Substitutions in an antibody Fv against a Pedobacter LytTR-type domain

The starting design is an antibody Fv modelled against an HTH LytTR-type domain-containing protein from Pedobacter. All structures and outcomes here are computed predictions, not measurements.

Target: MSNAVCKLKIRDINYLEALGDYVKINVDEQDHTIHSSLKTIEKKLPVDIFLRVHRSFIINISKIDKVEGKTLVINNNLIPVSDAYKADLNKRMNCW

Starting design: VH: EVQLVESGAEVKKPGSSVKVSCKASGGTSKNDVTTWVRQAPGQGLEWVGGFILIYGIANYAQKFQGRVTITADESTSTAYMELTSLTSEDTAVYYCAREHHYKSDSPNPWGQGTLVTVSS VL: DIQLTQSPSSLSASVGDRVTITCQASQDVGYSLNWYQQKPGKAPNLLIYDASFLRTGVPSRFRGSGSGTDFTFTISSLQPEDIATYYCQQDEDHHWTFGQGTRLEIK

Predicted structure:
Amino acid sequence: MSNAVCKLKIRDINYLEALGDYVKINVDEQDHTIHSSLKTIEKKLPVDIFLRVHRSFIINISKIDKVEGKTLVINNNLIPVSDAYKADLNKRMNCW
Amino acid sequence: EVQLVESGAEVKKPGSSVKVSCKASGGTSKNDVTTWVRQAPGQGLEWVGGFILIYGIANYAQKFQGRVTITADESTSTAYMELTSLTSEDTAVYYCAREHHYKSDSPNPWGQGTLVTVSS
Amino acid sequence: DIQLTQSPSSLSASVGDRVTITCQASQDVGYSLNWYQQKPGKAPNLLIYDASFLRTGVPSRFRGSGSGTDFTFTISSLQPEDIATYYCQQDEDHHWTFGQGTRLEIK
């Protein structure tokens, strides 16, 4: 994991998106791009805060603004939930 | 309904380059990912790379890193794959395919394939 | 790169038989495993996405299951038109890998 991710406050991360060899990390009103994989970063993220919702997306559960069908609204972005991850998301939403 | 039409078959000499085109009949969307897959005669499928249009990012299989360039031209709805330093081991049918960058249940059209033959 | 190993490499079965093909990934790919069918002379055709979900229009006799590293593809009752080569494919992080393929023939 790059030094940029180590310097970010975990609570400030809204979501992460895989872009191949790079991961985009969305923080309020700005993005950070690092050379890493979503798999590598996922191992380092707190599981009580973050959830994989798609092969290319990990989200901060507390940052979900709205749920519309298979789409989450997070920081004014539309984030997909793949069919494979719908059950996991529903379970986590029920804990709130 | 989207159809992908690839450029015609090519015969190339070792050491040269080939550029295969892939035109989408229904146009393109920022959400498109164009993927290139090849298949040598009698062999299995091998991923070459892809291009994520909304981010302008190409991803390549390790085997092809440094020899392949994948691009897209939104104005002509055409994607390109260029492979350099050809050897006889590059003889294959090259397919383009399209997918949505995040909706896995969306249409997944494939081109008809382009035969590239590399011989001395 | 992630490696996918399919088993078996080829098989013959009779119409109506249950057919099972397995795919093992060299590392955890979660649910990012798809199944393609390729008939001779044709481009591959996606049947199953996200390990277990049928694409619209794919006959219900096709099924997929698994997660992580171990995946299974099943045809519940083999039909003559199912003669093809079947490939598993992973798409984690916008990088693809195909298995070596399984050639299916009808006895």
């Amino acid at each position: 994991m790059s030094n940029a991710v180590c310097k970010l406050k975990i609570r400030d991360i809204n979501y992460l998106e895989a872009l191949g060899d790079y991961v985009k990390i969305n923080v309020d009103e700005q993005d950070h791009t690092i050379h890493s994989s979503l798999k590598t970063i996922e191992k380092k993220l707190p599981v009580d805060i973050f959830l994989r919702v798609h092969r290319s997306f990990i989200i901060n559960i507390s940052k979900i603004d709205k749920v519309e069908g298979k789409t989450l609204v997070i920081n004014n972005n539309l984030i997909p939930v793949s069919d494979a991850y719908k059950a996991d998301l529903n379970k986590r939403m029920n804990c709130w | 309904e989207v159809q992908l039409v690839e450029s015609g078959a090519e015969v190339k000499k070792p050491g040269s380059s080939v550029k295969v085109s892939c035109k989408a009949s229904g146009g393109t969307s920022k959400n498109d990912v164009t993927t290139w897959v090849r298949q040598a005669p009698g062999q299995g499928l091998e991923w070459v790379g892809g291009f994520i249009l909304i981010y302008g990012i190409a991803n390549y299989a390790q085997k092809f890193q440094g020899r392949v360039t994948i691009t897209a031209d939104e104005s002509t709805s055409t994607a390109y794959m260029e492979l350099t330093s050809l050897t006889s081991e590059d003889t294959a049918v090259y397919y383009c395919a399209r997918e949505h960058h995040y909706k896995s249940d969306s249409p997944n059209p494939w081109g008809q394939g382009t035969l590239v033959t590399v011989s001395s | 790169d992630i490696q996918l190993t399919q088993s078996p490499s080829s098989l013959s079965a009779s119409v109506g038989d249950r057919v099972t093909i397995t795919c093992q990934a060299s590392q955890d790919v979660g649910y990012s495993l798809n199944w393609y069918q390729q008939k001779p002379g044709k481009a591959p055709n996606l049947l199953i996405y996200d390990a277990s979900f049928l694409r619209t229009g794919v006959p219900s006799r096709f099924r997929g299951s698994g997660s992580g590293t171990d995946f299974t593809f099943t045809i519940s009752s083999l039909q003559p038109e199912d003669i093809a080569t079947y490939y598993c494919q992973q798409d984690e992080d916008h990088h693809w890998t195909f298995g070596q393929g399984t050639r299916l023939e009808i006895k």

Numbering runs sequentially along each chain, and binder residues are labelled VH or VL. VH Ile52, Tyr55 and Ile57 gather around target Leu19, with VL His94 and His95 against the same loop. VL Asp91 and Glu92 form salt bridges with target Arg55 and Arg52, respectively, while VH Tyr102 rests on target Pro80. VL Tyr31, Tyr49 and Phe53 cover the target's helical stretch from Asp83 to Tyr85. Each design is made from, and compared with, the best so far, called the template.

1. VL Y31D replaces a CDR-L1 tyrosine that lies against target Ala84 and Tyr85. The design ranks far lower than the template, and no reliable pose emerges. A short carboxylate is probably a poor cover for a methyl group and an aromatic ring.

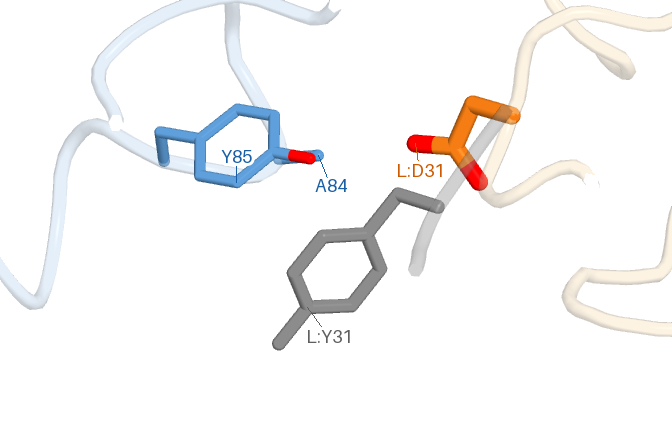
VL Y31D, with the old side chain in gray, the new one in orange, and target Ala84 and Tyr85 in blue. These views use one predicted model apiece and draw its polar contacts as dashes; a bond that most other predictions lack is treated as absent in the text.

2. VH I57M and VL Y31M change a CDR-H2 contact with target Leu19 and the ring on target Ala84 and Tyr85. The result is a large predicted loss. The Fv cannot be placed with confidence; flexible methionines may fit less snugly than the residues they replace, though either substitution could be responsible.

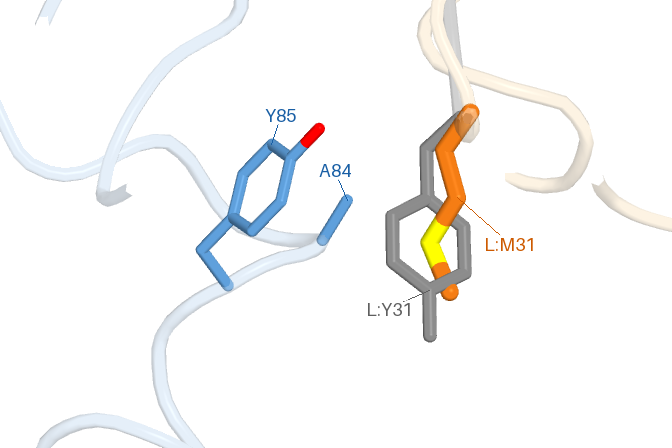
VL Y31M beside target Ala84 and Tyr85.

3. VL D50L alters a CDR-L2 aspartate that only grazes target Ser82, Asp83 and Ala84. It is strongly disfavored by the calculation, leaving no dependable pose. Such light contacts do not explain the loss, although this spot may need something small or polar.

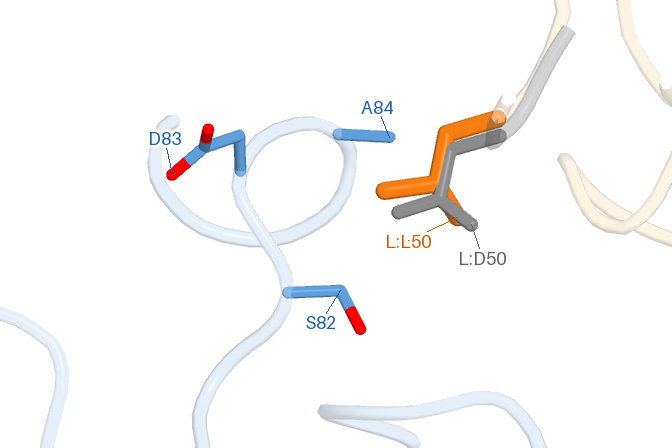
VL D50L beside target Ser82, Asp83 and Ala84.

4. VL Y49F removes a framework hydroxyl that hydrogen-bonds to target Asp83, and VL D93L replaces a CDR-L3 aspartate brushing target Ala18, Gly20, Ser37 and Leu38. This design ranks far lower. Its placement is uncertain, and the cost could come from the missing hydrogen bond, from leucine in polar surroundings, or from both.

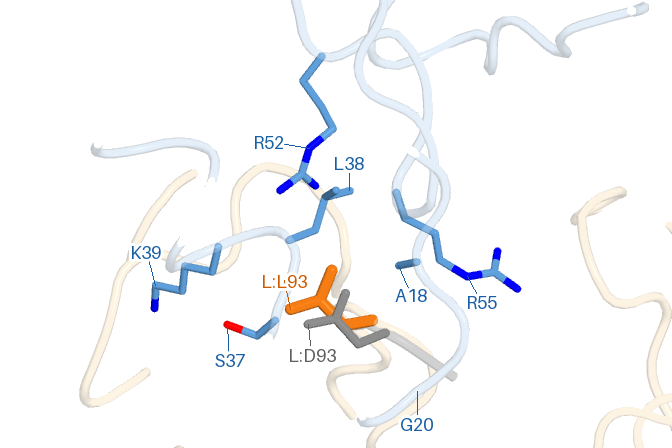
VL D93L with nearby target residues, including Ala18, Gly20, Ser37 and Leu38.

5. VH E99I replaces a CDR-H3 glutamate at the edge of target Arg55, while VL Y31I changes the ring on target Ala84 and Tyr85. The pair gives a predicted loss, with no trustworthy pose to inspect. Removing an acid near arginine and exchanging a flat ring for a branched side chain are both plausible causes.

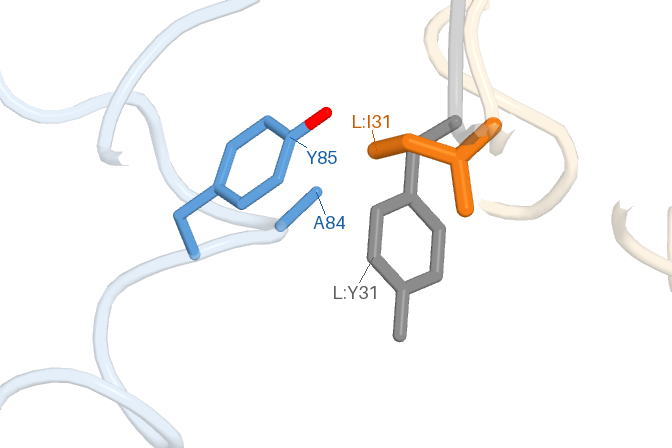
VL Y31I beside target Ala84 and Tyr85.

6. VH H101K changes a CDR-H3 histidine in marginal contact with target Glu17 and Arg55. The design ranks higher and becomes the template. The lysine forms a salt bridge with target Glu17, and its backbone hydrogen-bonds to target Arg55. Elsewhere, VH Glu99 pairs with target Arg55, VL Tyr49 settles against target Asp83, and VL His94 hydrogen-bonds to target Ser56. Lysine's reach and positive charge probably let it engage an acid that histidine only approaches.

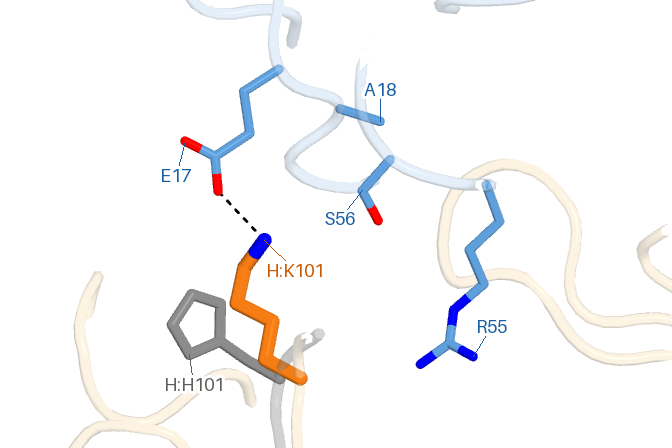
VH H101K among target Glu17, Ala18, Arg55 and Ser56.

7. VL Y31K and VL F53L replace two rings, the first on target Ala84 and Tyr85, the second on target Asp83 and Ala84. The calculation strongly disfavors the combination. Both new residues keep those contacts, and the lysine adds a salt bridge to target Asp88 and a hydrogen bond to the target Ala84 backbone. However, VL Tyr49 leaves target Asp83, VL His94 loses its bond to target Ala18, and VL Glu92 approaches the like-charged target Glu42. These wider changes may outweigh the new pairing.

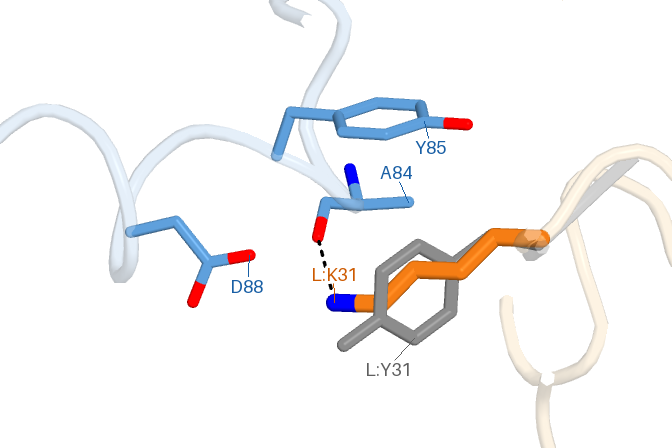
VL Y31K beside target Ala84, Tyr85 and Asp88.

8. VH E99D shortens the acid paired with target Arg55, and VL H94K replaces a histidine that touches target Leu19 and hydrogen-bonds to target Ala18 and Ser56. A large predicted loss follows. The aspartate makes no lasting contact, presumably for lack of reach, while the lysine lies against target Gly20 and forms a salt bridge with target Asp21. VH Ile52 and VL His95 lose their packing on that loop, suggesting a poorer overall fit.

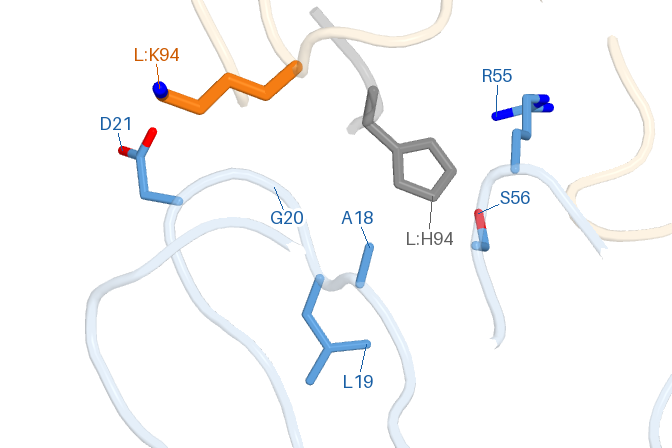
VL H94K with target Ala18 through Asp21, Arg55 and Ser56.

9. VH H100N and VL G30L change residues that skim target Arg55 and Lys39, respectively. This is a predicted gain, and both substitutions join VH H101K in the template. The asparagine remains peripheral, whereas the leucine packs against target Arg52. VH Lys101 gains hydrogen bonds to target Ser56 and the Ala18 backbone, and VL Gln27 gains one to target Lys39. In exchange, VL Tyr49 and Asp50 lose some packing, and VL His94 loses its bond to target Ala18. Leucine plausibly supplies surface that glycine lacks, but the two substitutions' contributions cannot be separated.

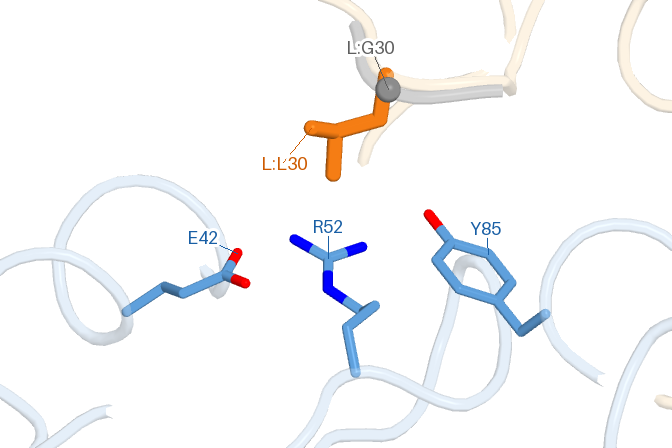
VL G30L with target Glu42, Arg52 and Tyr85.

10. VH T34D changes a CDR-H1 residue with no persistent target contact, and VL Y31F removes the hydroxyl from the ring on target Ala84 and Tyr85. The design ranks about level with the template, which is retained. Phenylalanine keeps both contacts, and VH Asn59 now touches target Gly20. The ring seems to matter more than its hydroxyl.

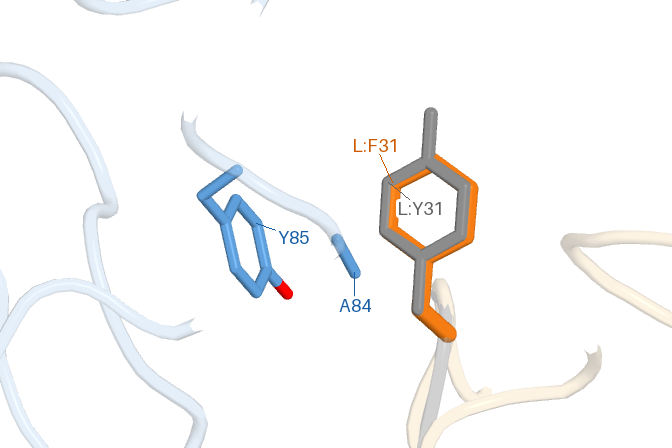
VL Y31F beside target Ala84 and Tyr85.

11. VH S104P replaces a CDR-H3 serine that hydrogen-bonds to target Arg55 in the starting design but has no stable partner in the template. The ranking is essentially unchanged, and the substitution is not kept. Proline only brushes target His54, so it probably adds and disturbs little.

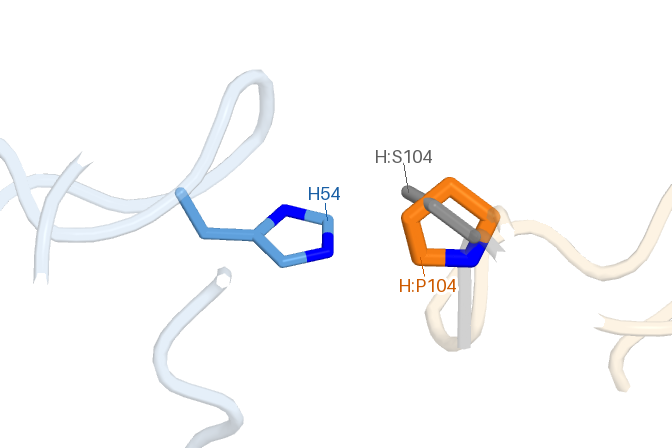
VH S104P beside target His54.

12. VL F53Y adds a hydroxyl to the CDR-L2 ring lying on target Asp83 and Ala84. The calculation has no clear preference, so the template stays. Tyrosine preserves the packing and hydrogen-bonds to the backbone of target Asp83, but VL Tyr49 loses its own bond to that residue. The two changes may roughly cancel.

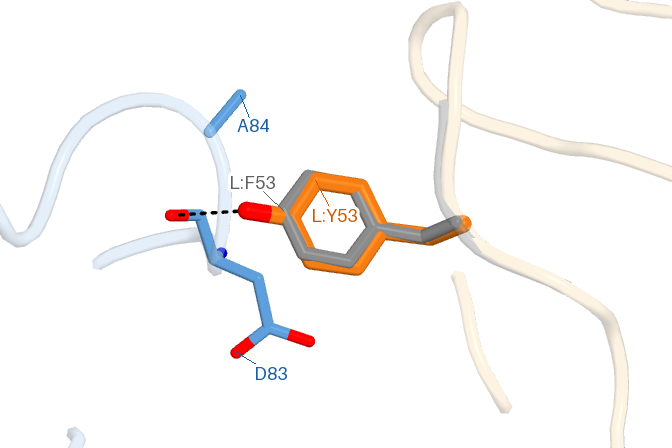
VL F53Y beside target Asp83 and Ala84.

13. VH S104P and VL R55Q change two residues without consistent target contacts. There is no appreciable predicted gain or loss, and neither is carried forward. The glutamine stays out of contact, while the proline meets target Lys70 and Pro80 and VH Asp105 pairs with that lysine. Lost hydrogen bonds, from VH Lys101 to target Ser56 and from VH Tyr102 to target His54, may offset these additions.

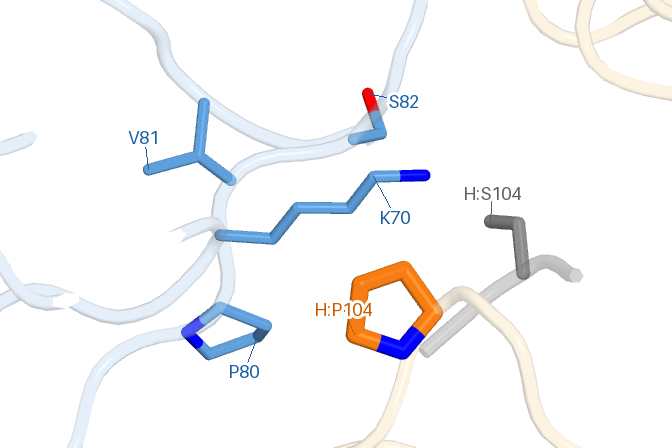
VH S104P with target Lys70, Pro80, Val81 and Ser82, the old binder laid onto the new pose.

14. VL D50F puts a ring in place of the aspartate lightly touching target Ser82, Asp83 and Ala84. The design ranks far lower and yields no reliable pose. As with leucine here, added hydrophobic bulk or the missing charge may be the cause, but the contacts do not settle it.

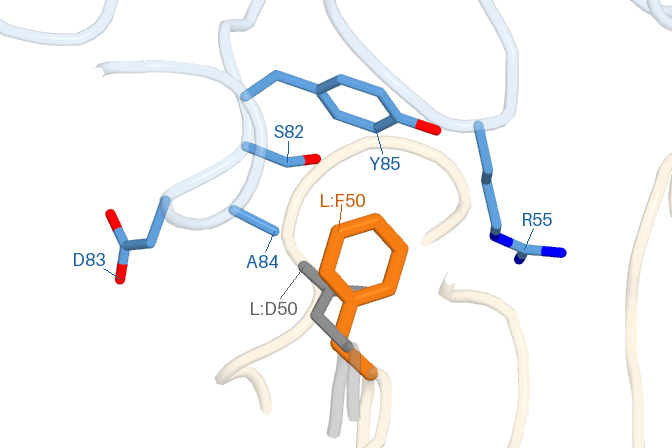
VL D50F with target Arg55 and Ser82 through Tyr85.

15. VH K101I replaces the lysine bonded to target Glu17, Ala18 and Ser56, and VL Y31M replaces the ring on target Ala84 and Tyr85. The pair is disfavored by the calculation. Isoleucine makes only a backbone hydrogen bond to target Arg55, and methionine touches target Ala84 but not Tyr85. Some VL contacts return, apparently too little to compensate for the lost salt bridge and aromatic packing.

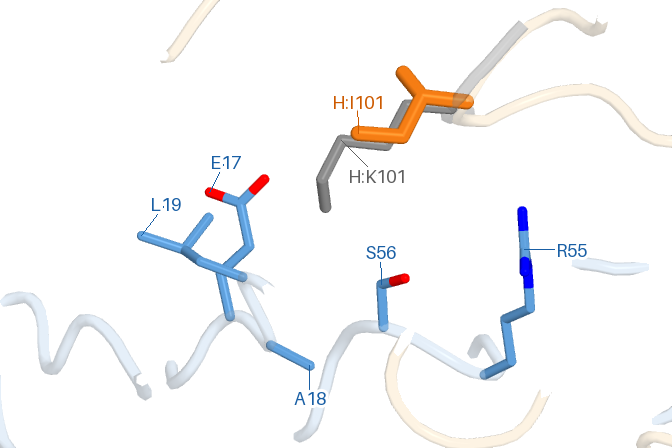
VH K101I among target Glu17, Ala18, Leu19, Arg55 and Ser56.

The best overall is design 9, carrying VH H100N, VH H101K and VL G30L. It ranks far higher than the starting design, and its interface is predicted with moderate confidence.

Final design: VH: EVQLVESGAEVKKPGSSVKVSCKASGGTSKNDVTTWVRQAPGQGLEWVGGFILIYGIANYAQKFQGRVTITADESTSTAYMELTSLTSEDTAVYYCARENKYKSDSPNPWGQGTLVTVSS VL: DIQLTQSPSSLSASVGDRVTITCQASQDVLYSLNWYQQKPGKAPNLLIYDASFLRTGVPSRFRGSGSGTDFTFTISSLQPEDIATYYCQQDEDHHWTFGQGTRLEIK

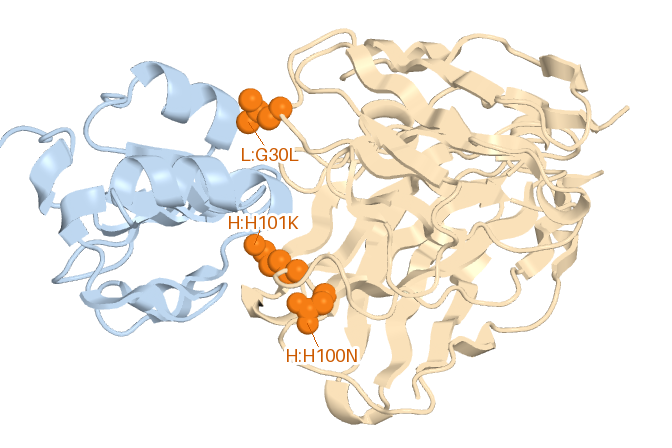
The final complex, with the target in pale blue, the binder in pale orange, and side chains that differ from the start as orange spheres.

Against this target, the predictions favor complementary charges with enough reach: lysine at VH 101 for target Glu17, VH Glu99 and VL Asp91 for target Arg55, and VL Glu92 for target Arg52. Leucine at VL 30, also on that arginine, is favored together with asparagine at VH 100. The best model keeps VH Ile52, Tyr55 and Ile57 around target Leu19, histidines at VL 94 and 95 along that loop, and VH Tyr102 on target Phe57 and Pro80. Over target Asp83 to Tyr85, the predictions favor keeping VL Tyr49 and aromatic rings at VL 31 and 53, where tyrosine and phenylalanine serve about equally. They argue against large hydrophobic residues at VL 50, nonaromatic residues at VL 31 (though only aspartate is tested alone), and new salt bridges that come at the expense of existing contacts.